# A minibinder against a putative nucleotidyltransferase from Parvibacter caecicola

The starting design was an 87-residue minibinder aimed at a putative nucleotidyltransferase from Parvibacter caecicola.

Target sequence: MENRTSKNTLINPAAADLRIPLSLLESVVNAITVAVPTDSIYIFGSYARGEERPSSDVDIMVITEDDKERPLRYATKASTSISRLMFNAGFDYDLLTRPREDYLERQRRRTTVDYAIANEGVKIYG

Starting design: FLEEFKDLKGVTKKKVKEGKDFQLEEAPKVLAEAGMPEEDAKEDYKIFKERLLKVYAKSKTASGRELELISYQQQMLFKTMVRQVRN

The two are predicted to dock like this:
Amino acid sequence: MENRTSKNTLINPAAADLRIPLSLLESVVNAITVAVPTDSIYIFGSYARGEERPSSDVDIMVITEDDKERPLRYATKASTSISRLMFNAGFDYDLLTRPREDYLERQRRRTTVDYAIANEGVKIYG
Amino acid sequence: FLEEFKDLKGVTKKKVKEGKDFQLEEAPKVLAEAGMPEEDAKEDYKIFKERLLKVYAKSKTASGRELELISYQQQMLFKTMVRQVRN
Repeated sequence: MENRTSKNTLINPAAADLRIPLSLLESVVNAITVAVPTDSIYIFGSYARGEERPSSDVDIMVITEDDKERPLRYATKASTSISRLMFNAGFDYDLLTRPREDYLERQRRRTTVDYAIANEGVKIYG
Repeated sequence: FLEEFKDLKGVTKKKVKEGKDFQLEEAPKVLAEAGMPEEDAKEDYKIFKERLLKVYAKSKTASGRELELISYQQQMLFKTMVRQVRN
């Protein structure tokens, strides 16, 4: 085994199950966690279900540690931090942010995207 | 503002034919209906619009691959706004 895995502890082992290059996911996690106060990151949607097509967006949920900035402002920062990485790798993405307390409340309601993430999402960080 | 974006993939004036036209100028109201105070929603939209216009201005001096990247970034930012508004 390698002795450099401490550098990779930021990304969860479940990330390796996705049909997305692991090195890309590592770079994405690093960029987002630097750009916004990040509690956790999920990949959801078709990629999480293993149903993606070549044209599918990578659906990304960023759970933020706080709500000191509005979710749209955090989402803008996070998207900006990864846009070149995703462009160069040839992936389109769709990114959403949610404060942790809002996520915890919303995931209990079956009609929310948060519920779907809690039940089908792949937690790649946190 | 909208006229500058109609050449970008995914950044177009959209119309909901069921009696509502969703336009980028309507985003503050949609955000307010989702629980963001209307005053704050207008400020977020203004900042977002200003950023898109600055990036678009840079595209006038960009070449091939760089222009593709700038167009992609504008597209992703617009999708981000729509996603937050809709969810």

All structures and binding effects described here were computed, not measured.

The binder rested on two helices. Helix 3 presented D40 and D44 to the target's R70, and I47 and R51 to the target's R73 and T80, respectively. Helix 4 ran along the target's helical surface from F87 to P71, while its K79, R83 and Q84 reached strands that included the acidic D59 and D94. The binder's last residue, N87, made backbone hydrogen bonds with the target's R98 and R106.

Each design altered the current lead, initially this starting sequence. Headings give binder positions.

## R65L

With R65L, predicted binding held steady versus the current lead. In helix 4, the arginine had lain against the target's F87, which leucine only grazed, while the binder's E66 gained a salt bridge to the target's R84. Either the lost contact mattered little or the new pair offset it. The change was not kept.

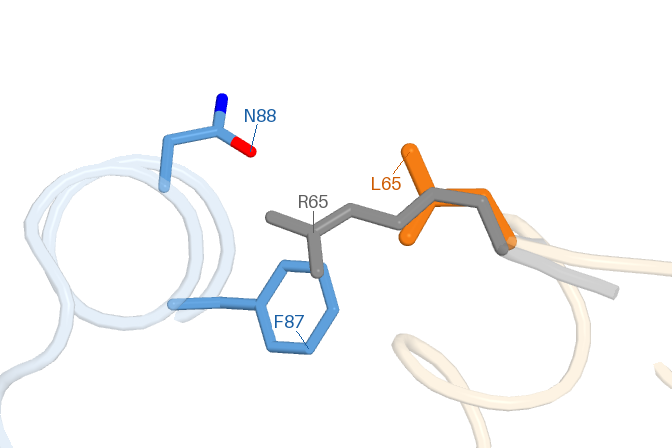
R65L beside the target's F87 and N88, with the old side chain gray, the new one orange and target residues blue. Only one of the repeated predictions is pictured each time, with dashes for its possible hydrogen bonds; the text counts only contacts that most of the models share.

## R51E

Next to the current lead, the R51E variant was predicted to bind far better. Arginine in helix 3 had packed against and hydrogen-bonded to the target's T80. Glutamate instead formed a salt bridge with the target's R73 and rested on T76. The binder's E50 also paired with that arginine, and its I47 gained contact with the target's R70 and L72. Replacing a positive charge with a negative one near this basic patch probably let the helix settle more closely. This design became the lead.

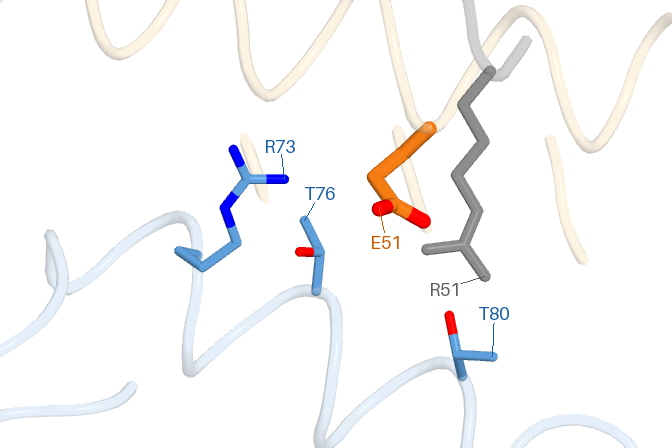
R51E with the target's R73, T76 and T80.

## K79I

Introduced into the current lead, K79I produced a loss in computed binding. The helix 4 lysine had made a salt bridge to the target's D57, a hydrogen bond to the Y93 backbone and contact with D94. Isoleucine, shorter and uncharged, merely brushed the target's D94. The binder's E50 and R83 also lost contacts with the target's R73 and F44, respectively. This acidic site appeared to need the amine, and K79 stayed.

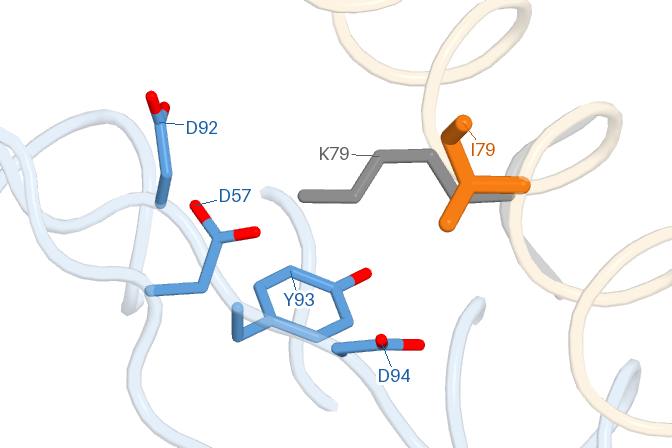
K79I with the target's D57, D92, Y93 and D94.

## M36D

After M36D, the predicted affinity was lower. The loop methionine had made only glancing contact with the target's R70, and aspartate found no stable partner. The binder's D44 and T80 gained contacts, but its I47 left the target's R70 and L72, and its E50 lost the bridge to the target's R73. The new charge may have disturbed the seating of helix 3, so methionine was retained.

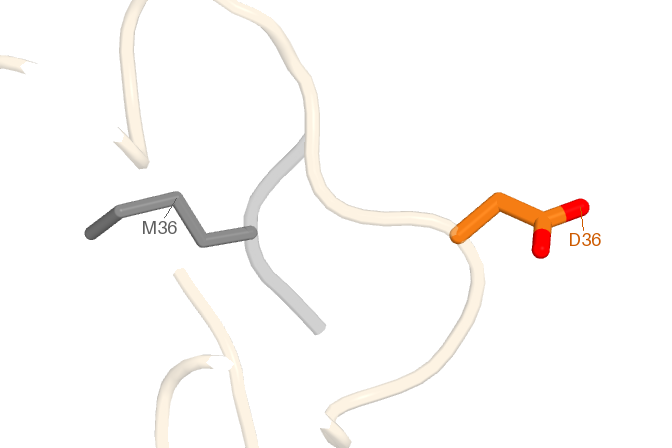
M36D, with the old binder laid onto the new pose and no target residue near enough to draw.

## E4R

E4R, compared with the current lead, was predicted to reduce affinity. Neither side chain at this helix 1 position touched the target consistently. Elsewhere, the binder's M76 and T80 gained contact with the target's D92 and L95, respectively, which did not explain the loss. The change was dropped.

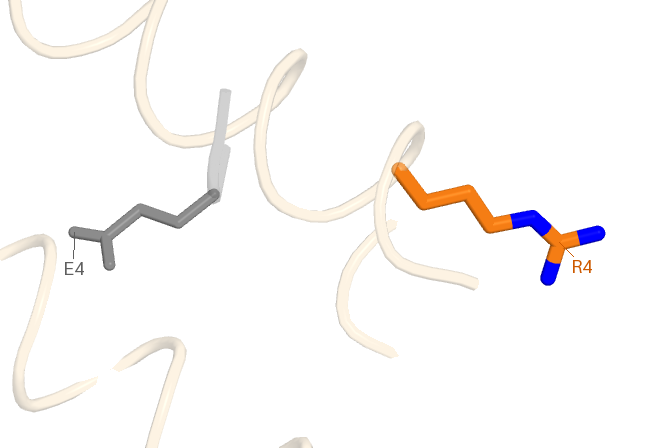
E4R, with the old binder superimposed on the new pose and no target residue in range.

## K60P

In silico, K60P raised affinity for the target. Neither lysine nor proline in this loop made lasting contact with the target, so the interface offered no explanation. Proline restricts the backbone and might have steadied the connection between helices 3 and 4. The design became the new lead.

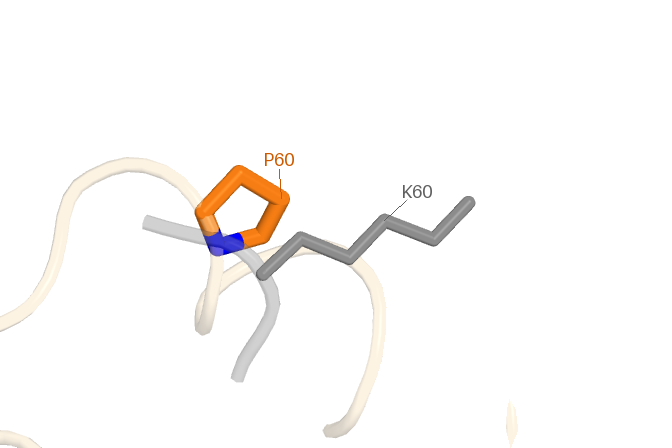
K60P, with no target residue close enough to show.

## Q84F

With Q84F, modelled binding deteriorated sharply versus the current lead. Phenylalanine in helix 4 still packed against the target's P71 and L72, but could not replace glutamine's hydrogen bond to the backbone of the target's T97. The binder's N87 also lost its backbone bond to the target's R98. The amide probably anchored the end of the binder to this strand, and glutamine was kept.

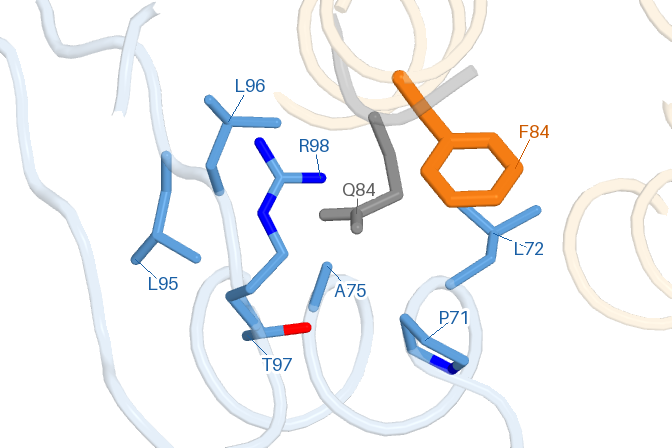
Q84F among the target's P71, L72, A75 and L95 to R98.

## R83F

Next to the current lead, the R83F variant was predicted to bind better. The helix 4 arginine had formed salt bridges with the target's D59 and D94 and lain against F44, D94 and L96. Phenylalanine gave up the bridges, kept the packing and added the target's L95, while the binder's K79 took over the pairing with the target's D94. Covering this partly nonpolar surface was apparently worth more than holding a charge there. R83F was carried forward.

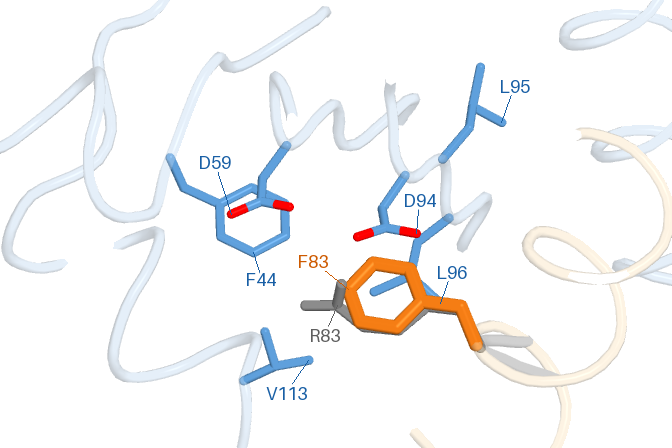
R83F with the target's F44, D59, D94, L95, L96 and V113.

## E68V

Introduced into the current lead, E68V produced essentially no net change in predicted binding. Valine in helix 4 leaned on the target's F87 as glutamate had, suggesting that the charge was dispensable. The binder's R65 gained a hydrogen bond to the target's N88 without evident benefit. The lead was unchanged.

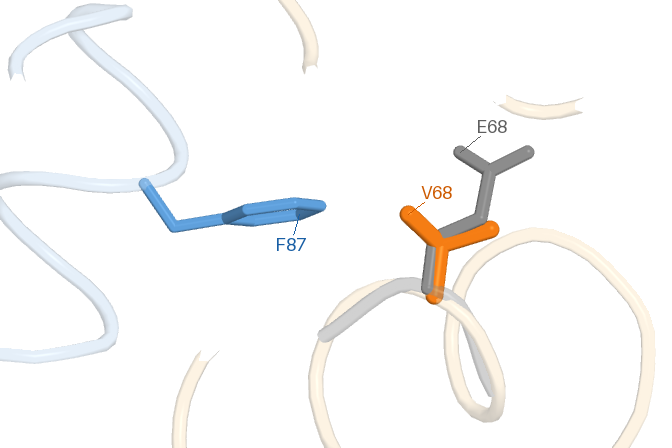
E68V beside the target's F87.

## E68Y

After E68Y, the computed affinity was about the same. Tyrosine also met the target's F87, and the bond from the binder's R65 to the target's N88 appeared again. Pairing two aromatic rings seemed to add little, and E68 remained.

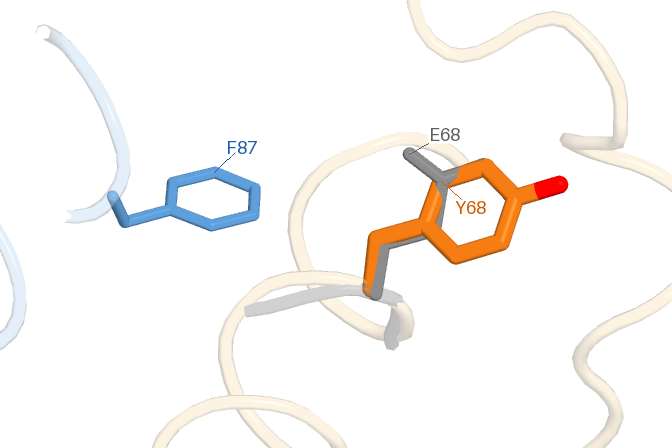
E68Y beside the target's F87.

## F83W

F83W, compared with the current lead, was predicted to roughly preserve affinity. Tryptophan kept contact with the target's D94 and L96 but not with F44 or L95. The larger ring was tolerated without engaging more of the strands, and phenylalanine stayed.

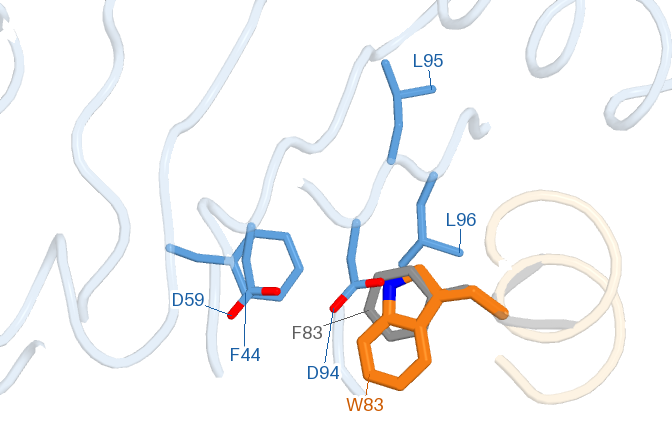
F83W with the target's F44, D59, D94, L95 and L96.

## F83L

In silico, F83L left affinity much as it was. Of phenylalanine's partners, leucine retained only the target's D94. The binder's T80 also lost a hydrogen bond to the target's S79, and its Q84 lost contact with the target's L96. Since three different hydrophobic residues fared alike, the earlier gain may have owed more to removing arginine than to any exact fit. The change was not adopted.

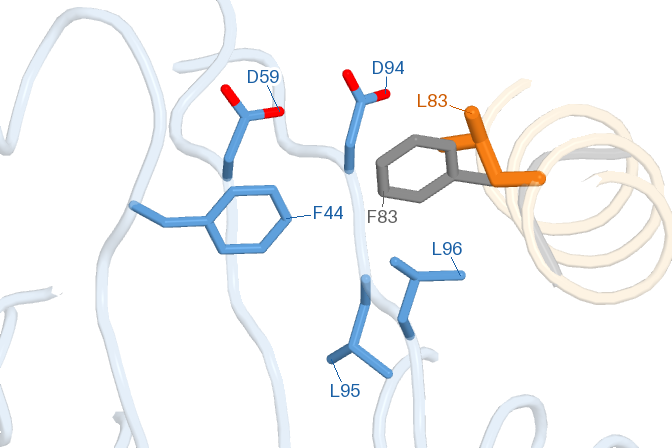
F83L with the target's F44, D59, D94, L95 and L96.

## E50A

With E50A, predicted binding held about level with the current lead. Alanine removed a salt bridge from helix 3 to the target's R73 and made no regular contact of its own. The bridge was probably redundant, since the binder's E51 already paired with the same arginine. The lead kept E50.

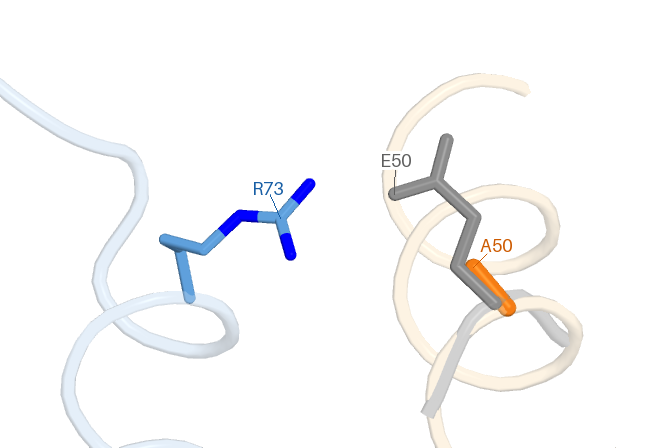
E50A near the target's R73.

## L77Y

Next to the current lead, the L77Y variant was predicted to bind far worse. Leucine in helix 4 had rested on the target's T76, whereas tyrosine made no steady contact. In helix 3, the binder's D44 and I47 lost the target's L72, and its E43 lost the target's R70. Only the binder's M36 gained a contact, with the target's L72. The bulky ring may have shifted the neighboring helix, and it was discarded.

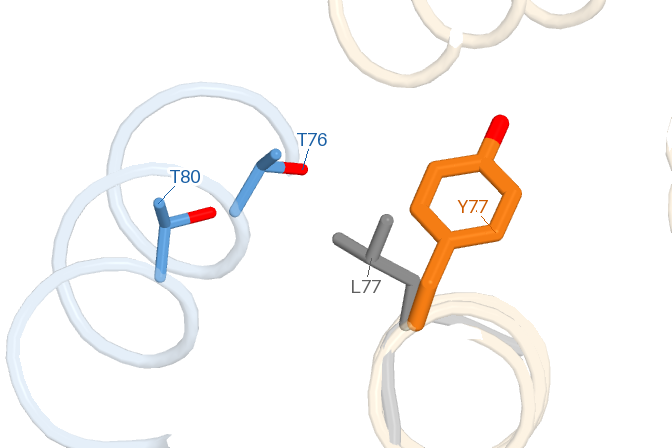
L77Y with the target's T76 and T80.

## E68I

Introduced into the current lead, E68I made little difference to modelled binding. Isoleucine maintained contact with the target's F87. The binder's R65 again bonded to the target's N88, while its Y72 lost contact with the target's M86. The position seemed indifferent to the size and charge of the residues tried, and the lead stood.

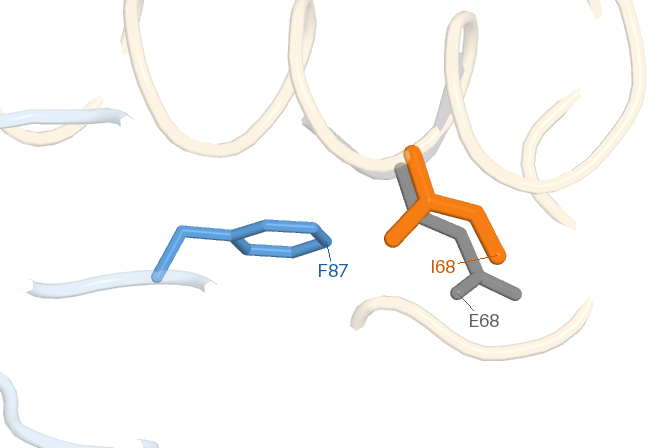
E68I beside the target's F87.

## L53E

After L53E, the predicted affinity was virtually the same. Neither residue at this helix 3 position engaged the target, so the added acid had no partner there. The change was not retained.

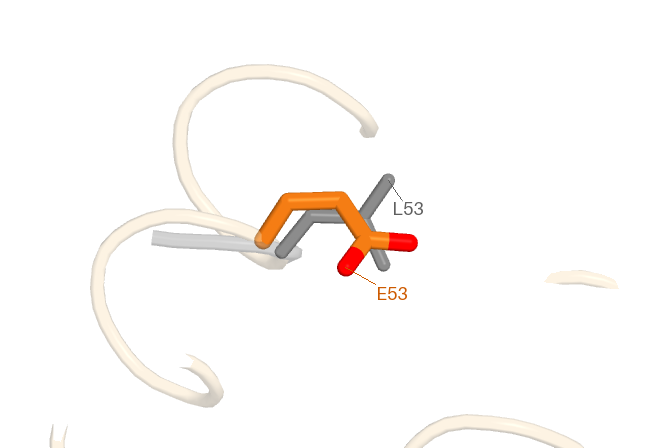
L53E, with no target residue near enough to draw.

## D40E

D40E, compared with the current lead, was predicted to leave affinity roughly unaltered. Both helix 3 acids packed against the target's R70 and formed a salt bridge with it. The flexible arginine presumably accommodated the extra methylene group. Aspartate was kept.

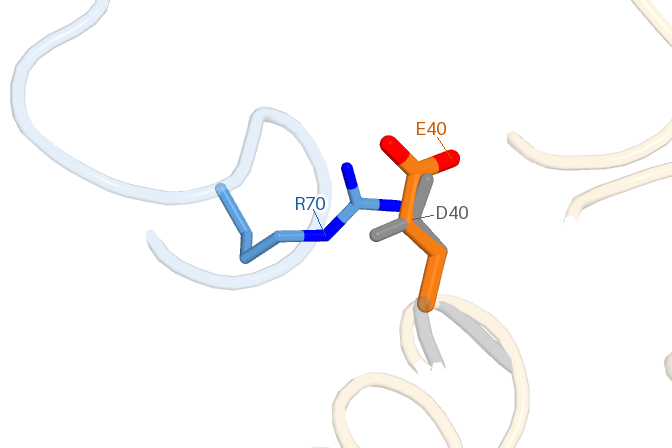
D40E with the target's R70.

## The final design

The best design carried R51E+K60P+R83F. It was predicted to bind far better than the start, with a confidently modelled interface.

Final sequence: FLEEFKDLKGVTKKKVKEGKDFQLEEAPKVLAEAGMPEEDAKEDYKIFKEELLKVYAKSPTASGRELELISYQQQMLFKTMVFQVRN

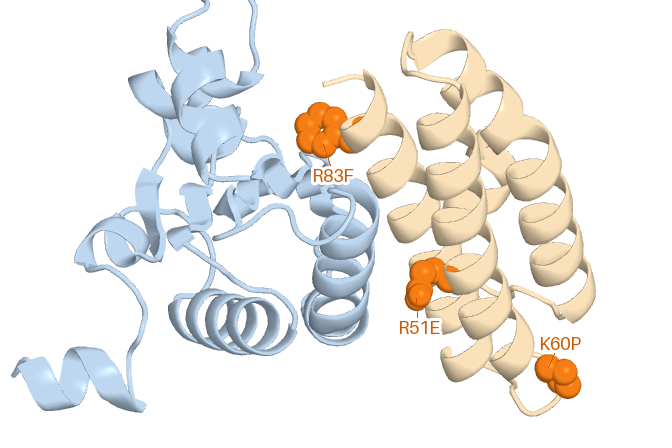
The final complex, with the target pale blue, the binder pale orange and the changed side chains as orange spheres.

## What this target wants from a binder

The predictions favored acids on helix 3 facing the target's R70 and R73. Glutamate at binder position 51 brought the largest gain, either acid served at 40, and the charge at 50 was optional.

On helix 4, they favored lysine at 79 for the target's D57 and D94, glutamine at 84 for its T97 backbone, and leucine at 77 against its T76. Position 83 suited a hydrophobic residue, with phenylalanine, tryptophan and leucine comparable. Positions 65 and 68, by the target's F87, were permissive. The binder's I47, L69, Y72, Q73, M76, T80, M81 and N87 also carried the modelled interface but were never varied.

The computed results argued against arginine at binder position 51, nonpolar replacements for the hydrogen-bonding K79 and Q84, and tyrosine at 77. Away from the main contacts, they favored proline at 60 and disfavored aspartate at 36 and arginine at 4.